# Editing a minibinder against MazF

The target is MazF, annotated as a transcriptional modulator of MazE/toxin.

Target sequence: MTLFPYSDFSKTKRRPALILAVLPGENVIACQITSQPIINRYAISISPTDFTAGSLKKESKIRPEVTHTIERSVISYKVGSFTPEKVEEVIKKLVEILEE

Starting binder: MNEDERAVIALANAIINAFPDNPEVVKKAREFIKKVEKGEMSREEMAKELRDLWEEAKSNGGKPTGIVVYYSSSE

Here is the predicted structure of the unmutated complex.
Amino acid sequence: MTLFPYSDFSKTKRRPALILAVLPGENVIACQITSQPIINRYAISISPTDFTAGSLKKESKIRPEVTHTIERSVISYKVGSFTPEKVEEVIKKLVEILEE
Amino acid sequence: MNEDERAVIALANAIINAFPDNPEVVKKAREFIKKVEKGEMSREEMAKELRDLWEEAKSNGGKPTGIVVYYSSSE
Repeated sequence: MTLFPYSDFSKTKRRPALILAVLPGENVIACQITSQPIINRYAISISPTDFTAGSLKKESKIRPEVTHTIERSVISYKVGSFTPEKVEEVIKKLVEILEE
Repeated sequence: MNEDERAVIALANAIINAFPDNPEVVKKAREFIKKVEKGEMSREEMAKELRDLWEEAKSNGGKPTGIVVYYSSSE
């Protein structure tokens, strides 16, 4: 057992995301969140009242069209939780996108 | 597997995780995932079946949860 663990600060970007599902094994389903300007009609605004716990420092939007599977190991830390109503809004938008 | 199929499978899994106490929804979602993995469904068929699954899950009054995290994207 190593007595001197070290921290590694990667050059990779850290991005916020809504986790929609935890799968068996090492994978999760993640929906991207961004503070960048809206570039399409799918973006869902986030307000402080959408959190049951925690917050984001910057005004941000959910990008349901950027939803994909990531490995659990790339998750750095939890910042909070959304209300059930906001999660429902995101899932509804994802279904609508698939119907187009 | 194409992008539409990946998205549909991801959403079916999200529904399973949001409504874990509904065994009928979980069973239907898993059967649906298997059909999508076989490549036997059109985009329209996948979207319609996914919406039906979503509406059935909601009718049972479950409240989905979702955590917000930071994750590292590789360069």

All structures and outcomes here are computed predictions, not laboratory measurements.

## Round 1: A14M/A47D

Binder Ala14, in the first helix, touches target Leu20; Ala47, in the third, meets target Leu98 and Glu99. The predicted interface after A14M/A47D is less stable, so the starting binder remains the working design. Met14 gains target Ala21, Ile29 and Leu94, but Asp47 loses close contact, perhaps repelled by Glu99.

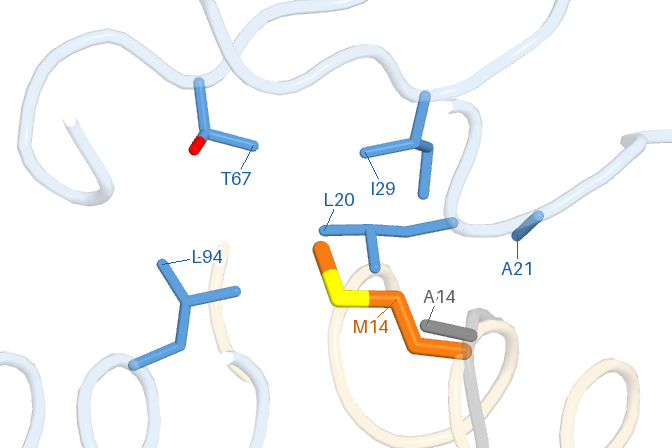
A14M near target Leu20, Ile29 and Leu94, with the old side chain gray, the new orange and target residues blue. Each close-up shows one of several predicted models, with close polar atoms joined by dashes; the text follows the consensus of the predictions, so the two can differ.

## Round 2: N17R/W54I/G62R/Y71F

Binder Asn17 touches target Ala21, Trp54 covers target Glu88 and Ile91, and loop residue Gly62 grazes Glu88. Tyr71, on the binder's strand, lies against target Arg15, Ala17, Ile70, Val74 and Ile75. When these edits are introduced, predicted binding is greatly weakened, and they are dropped. No reliable pose emerges to show which is responsible.

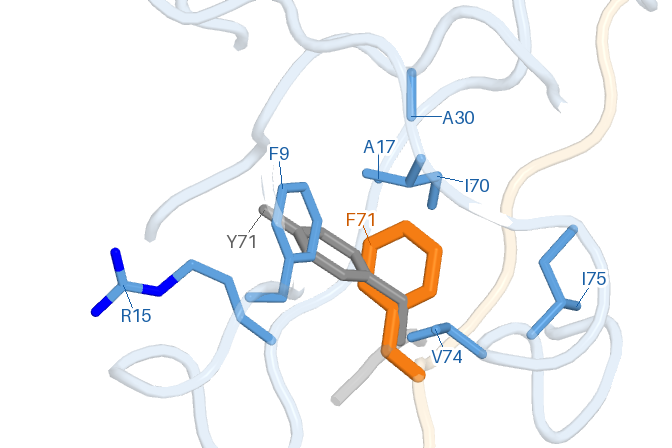
Y71F among target Arg15, Ala17, Ile70, Val74 and Ile75.

## Round 3: A10I/Y70F

Binder Ala10 touches target Ile29, while Tyr70 spreads across target Arg14, Arg15, Pro16, Leu56, Tyr77 and Val79. There is reason to expect that A10I/Y70F makes binding neither stronger nor weaker, and the working design stands. Both replacements keep the same partners, suggesting that the tyrosine hydroxyl contributes little.

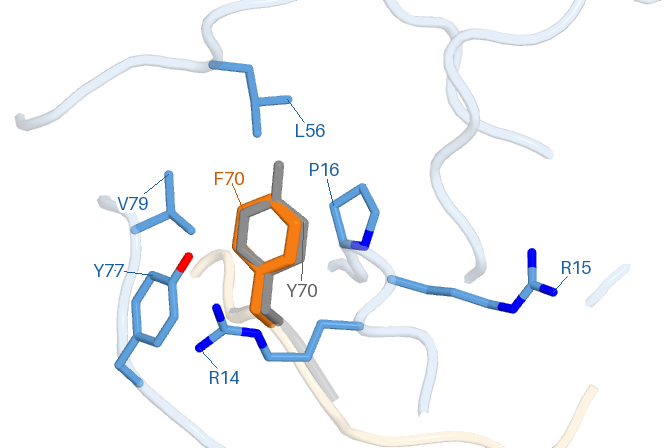
Y70F beside target Arg14, Pro16, Leu56 and Tyr77.

## Round 4: R51K/K63R/Y70R/Y71D

Binder Arg51 forms a salt bridge with target Glu99, Lys63 touches target Pro84, and both strand tyrosines pack broadly. If these edits are introduced, the computed verdict is severe impairment, so none is kept. Lys51 and Arg63 preserve the bridge and the proline contact, but Arg70 and Asp71 surrender most of the tyrosines' packing. Charges may suit these largely nonpolar sites poorly.

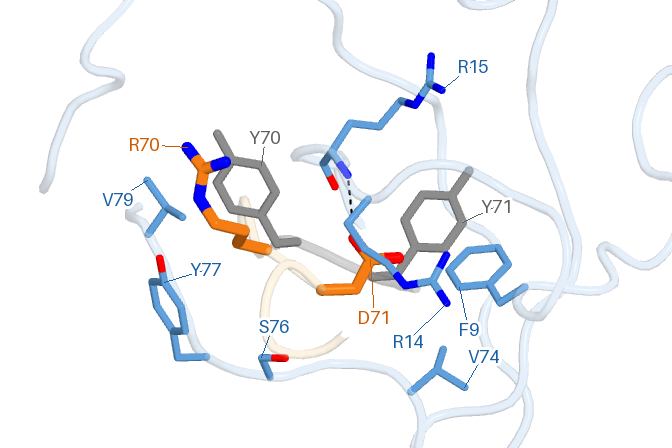
Y70R/Y71D near target Arg14, Arg15 and Tyr77.

## Round 5: Y70V

Binder Tyr70 pairs its backbone with target Ser76 and Tyr77, its ring reaching Pro16 and Leu56. For the Y70V variant, predicted affinity improves, and it becomes the working design. Val70 keeps the pairing but packs only against target Arg14 and Tyr77, while binder Tyr71 gains a hydrogen bond to target His68. Valine's preference for strands may help; the reduced packing does not explain the gain.

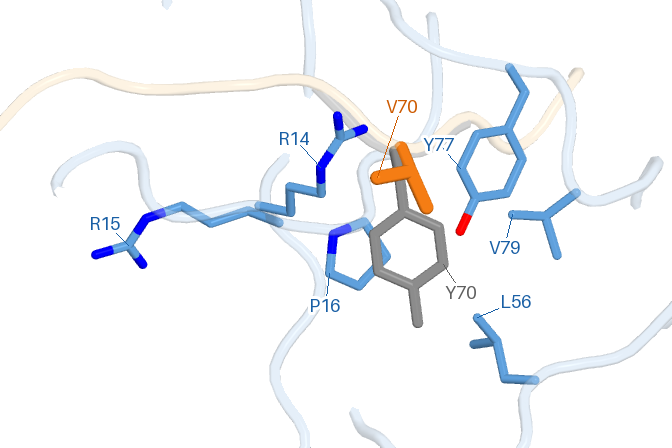
Y70V near target Arg14, Pro16 and Tyr77.

## Round 6: L11A/I15R/V70L/S72G

In the binder's first helix, Leu11 sits against target Leu94, Val95 and Leu98, and Ile15 skims target Ile91. Binder Val70 and Ser72 pair with the target backbone. The modelled interface after these edits is far less stable, and they are discarded. With no trustworthy pose, lost hydrophobic bulk and a floppier strand are only possible explanations.

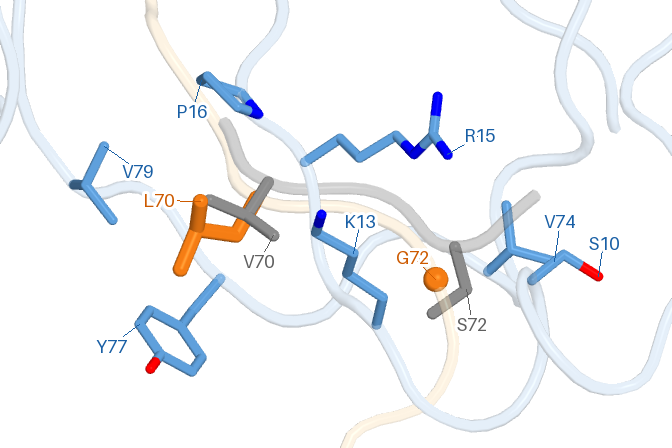
V70L/S72G near target Pro16, Val74 and Tyr77.

## Round 7: N17A/K63Y/S72N/E75Q

Binder Asn17 hydrogen-bonds to the backbone of target Leu20 and Val22. Binder Lys63 touches target Pro84, Ser72 pairs with target Val74, and Glu75 hovers near target Lys11 and Lys13. When these edits enter the working design, predicted binding weakens sharply, so they are rejected. Tyr63 keeps Pro84, and Asn72 and Gln75 add hydrogen bonds, but Ala17 cannot replace the amide's. Binder Leu11 and Trp54 also lose packing on the target helix, which may matter more.

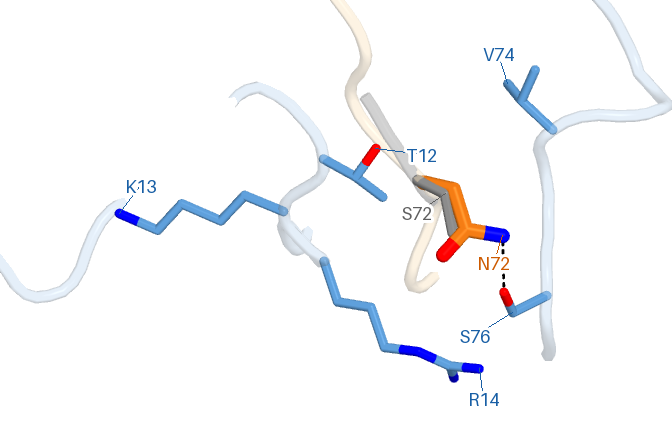
S72N near target Val74 and Ser76.

## Round 8: A10M/N13E/S72E/S73A

Binder Ala10 and Asn13 touch target Ile29 and Leu23, respectively; Ser72 and Ser73 pair with target Val74 and Lys13. There is reason to expect stronger binding from these edits, and all are carried forward. Met10 extends to target Thr67 and His68, and Glu13 keeps Leu23. Glu72 forms a salt bridge with target Arg14 and hydrogen bonds with Thr12 and Ser76, while Ala73 packs against Arg15. Added packing and complementary charge could both contribute.

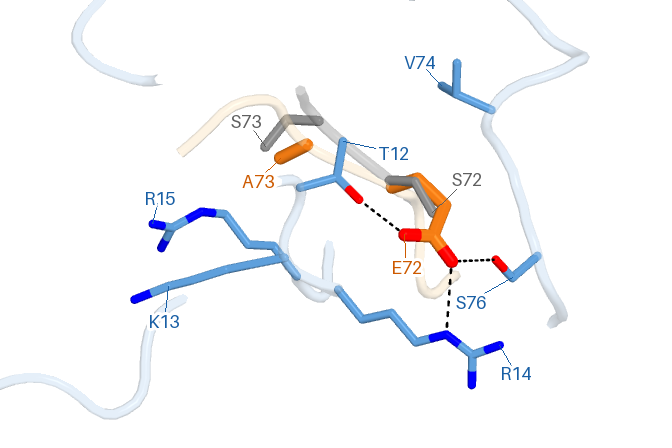
S72E/S73A near target Thr12, Arg14, Arg15 and Ser76.

## Round 9: R43K/T65K

Binder Arg43 hydrogen-bonds to the backbone of target Leu98 and Glu100; Thr65, in a loop, just brushes target Val87. If R43K/T65K is introduced, the predicted verdict is no change, and the pair is set aside. Neither lysine makes much contact, so the arginine's bonds seem dispensable.

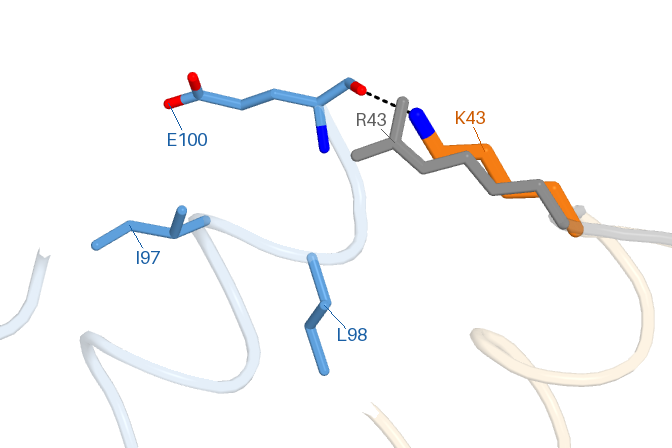
R43K near target Leu98 and Glu100.

## Round 10: N17S/S74K

Binder Asn17 packs on target Leu20 and Ala21 and bonds to Leu20's backbone. Binder Ser74 lies loosely near target Lys11 and Thr12. For this variant, computed affinity holds steady, leaving the working design unchanged. Ser17 retains only Ala21 and Lys74 stays peripheral, suggesting that the amide's bond is not essential.

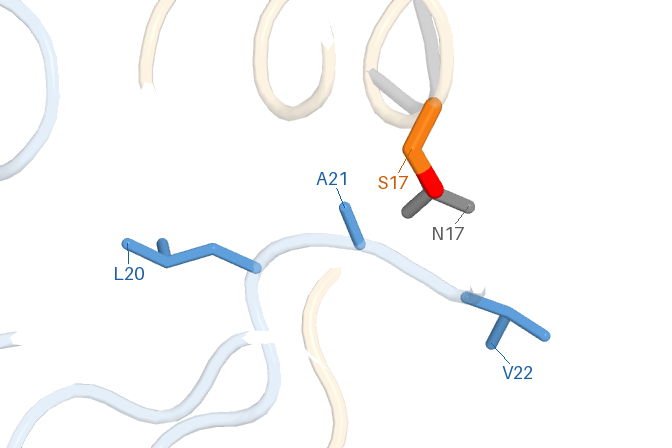
N17S beside target Leu20 and Ala21.

## Round 11: V69L/V70Y

On the binder's strand, Val69 contacts target Ile19 and Ile75, and Val70 contacts target Arg14 and Tyr77. The predicted interface after V69L/V70Y is much less stable, and both valines stay. Leu69 keeps its partners and Tyr70 recovers its broad footprint, yet binder Asn17 and Ile67 lose contacts. Undoing round 5 probably contributes, and two bulkier residues may seat the strand less well.

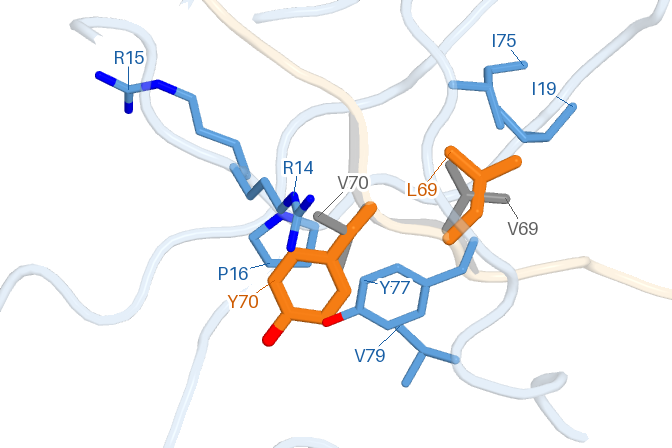
V69L/V70Y near target Pro16, Ile19, Ile75 and Tyr77.

## Round 12: G66S/E72K

Binder Gly66 pairs with target Phe82, and Glu72 engages target Thr12, Arg14 and Ser76. When G66S/E72K is introduced, modelled binding is essentially unchanged, and neither edit is adopted. Ser66 adds a hydrogen bond to target Ile19's backbone, while Lys72 keeps only its backbone pairing. Unless these effects cancel, the salt bridge matters little.

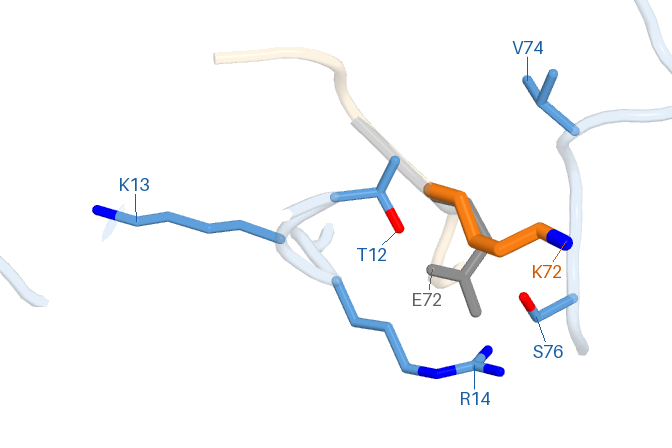
E72K near target Thr12, Arg14 and Ser76.

## Round 13: Y71Q

Binder Tyr71 rests against target Arg15, Ala17, Ile70, Val74 and Ile75. There is reason to expect that Y71Q weakens binding, so tyrosine stays. Gln71 holds its backbone pairing but loses target Ala17, Ile70 and Ile75. A flexible, polar side chain probably covers this hydrophobic patch less well than a ring.

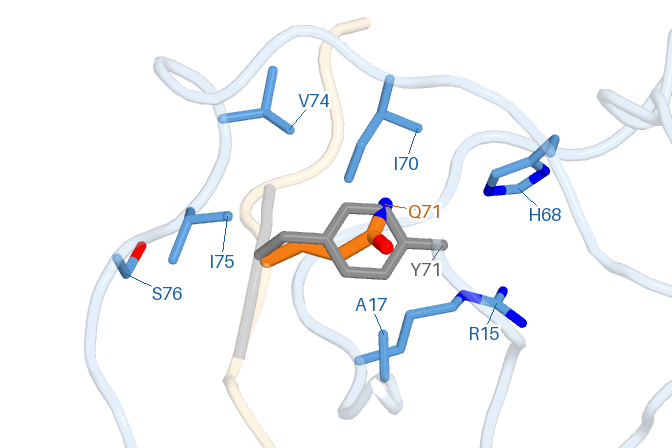
Y71Q among target Ala17, Ile70, Val74 and Ile75.

## Round 14: V68N/S74K

Binder Val68 packs against target Ile33 and Phe82 and pairs with Val79 and Gly80; binder Ser74 makes little contact. If V68N/S74K is introduced, the predicted verdict is improvement, giving a new working design.

Asn68 now hydrogen-bonds to target Phe82's backbone, and Lys74 touches target Arg14 and pairs with Val74. Those pairings belonged to binder positions 66 and 72, implying that the strand has slid by two residues. Binder Lys58 also gains a salt bridge with target Glu88. Asparagine may favor the slide by leaving a greasy site to Val70, though neither edit is tested alone.

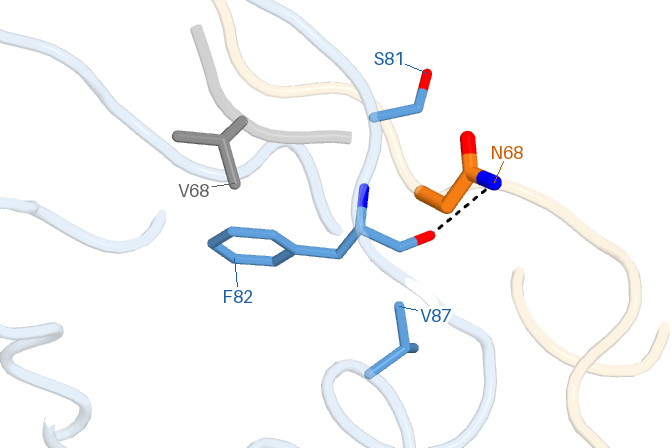
V68N near target Phe82 and Val87, with the old binder laid onto the new pose.

## Round 15: A14I/R43K/K74R/E75Q

Binder Ala14 scarcely reaches target Leu20, Ala21 and Ile91, and Arg43 bonds to the target's terminal backbone. Binder Lys74 touches target Arg14, and Glu75 forms a salt bridge with target Arg15. For this variant, predicted affinity improves, and all the edits are kept. Lys43, Arg74 and Gln75 give up those interactions, whereas Ile14 packs against target Leu20, Ile29 and Ile91. Filling that hollow is a plausible cause, but it is not isolated, and methionine here, alongside A47D, brought no benefit.

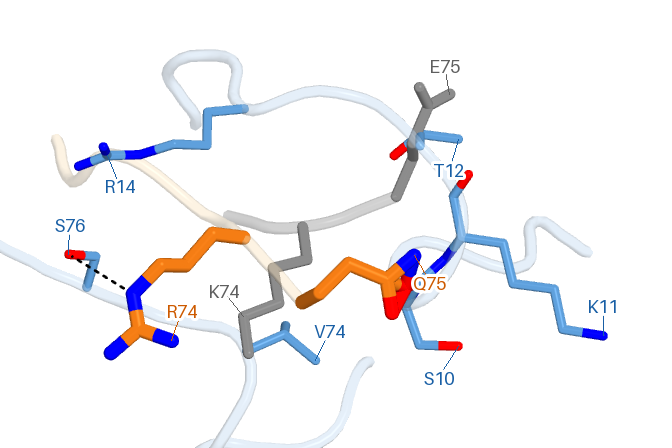
K74R/E75Q near target Lys11, Arg14 and Val74, with the old binder laid onto the new pose.

## Round 16: A18N/Y71V/E72I/R74K

In the shifted pose, binder Tyr71 touches target Ile19, Ile75, Tyr77 and Lys78, while Glu72 lies on target Arg15, Pro16, Tyr77 and Val79. Binder Ala18 grazes target Ile91, and Arg74 pairs with target Val74. The modelled interface after these edits is about as stable as before, so the working design stands. Asn18 bonds to target Leu20's backbone and Lys74 regains Arg14. Val71 and Ile72 keep their pairing and much of the packing. Valine may suffice because position 71 now occupies Val69's former site.

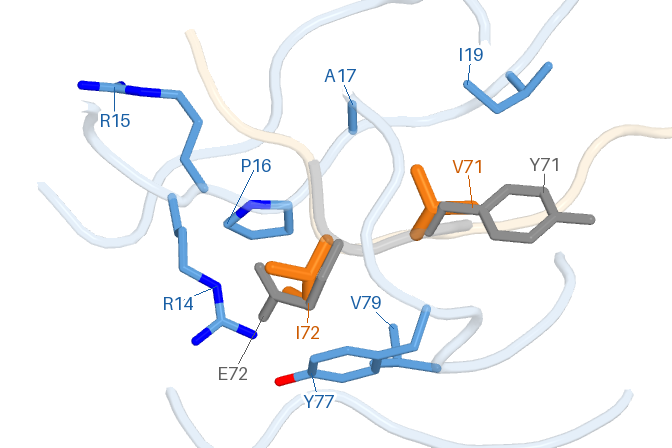
Y71V/E72I near target Pro16, Ile19, Tyr77 and Val79.

## Round 17: N68Y

Binder Asn68, just before the strand, pairs with target Phe82. When N68Y is introduced, predicted binding is weakened, and asparagine stays. Tyr68 loses the pairing and hardly touches the target, while binder Val70 loses target Leu18. The ring may be too bulky for this junction.

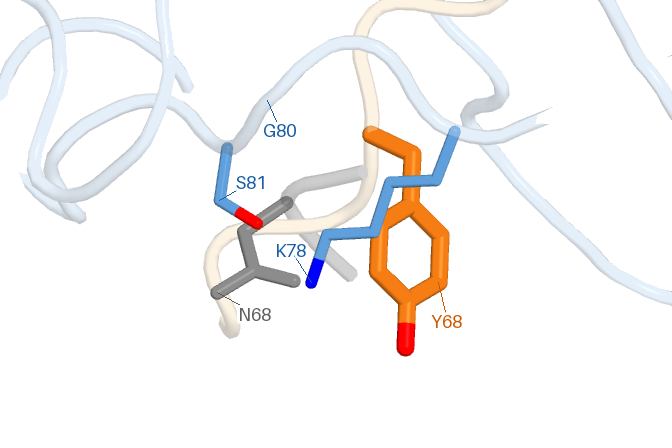
N68Y near target Lys78, Gly80 and Ser81, with the old binder laid onto the new pose.

## What the predictions favor

The best design comes from round 15, with a confidently modelled interface and far better predicted binding than the start.

Final binder: MNEDERAVIMLAEIIINAFPDNPEVVKKAREFIKKVEKGEMSKEEMAKELRDLWEEAKSNGGKPTGINVVYEARQ

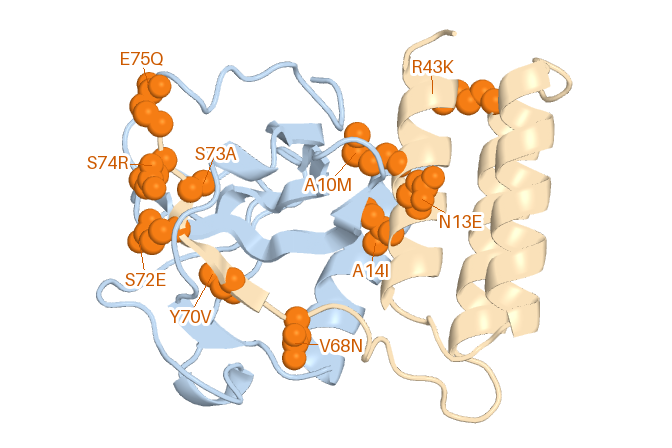
The final complex, target pale blue and binder pale orange, with side chains changed from the start as orange spheres.

The predictions favor a binder strand, positions 69 to 73, paired with target Arg15 to Ile19 on one side and Ser76 to Gly80 on the other. Binder Val70 supplies a compact hydrophobic group against target Leu18, Ile33, Val79 and Phe82. Position 71 suits tyrosine or valine in this pose, position 72 tolerates glutamate or isoleucine, and position 68 prefers asparagine to tyrosine.

On the helices, they favor hydrophobic bulk: binder Met10 and Ile14 around target Ile29, and Leu11 and Trp54 along the target helix from Glu88 to Leu98. Binder Arg51 and Lys63 complement target Glu99 and Glu88, although several other polar contacts appear expendable.

Avoid glutamine at position 71 in the unshifted pose and, more tentatively, aspartate at 47, charges at both 70 and 71, or edits that thin the helical packing. Extra contacts alone do not ensure better predicted binding, and because this strand can slide, each side chain must suit the site it actually occupies.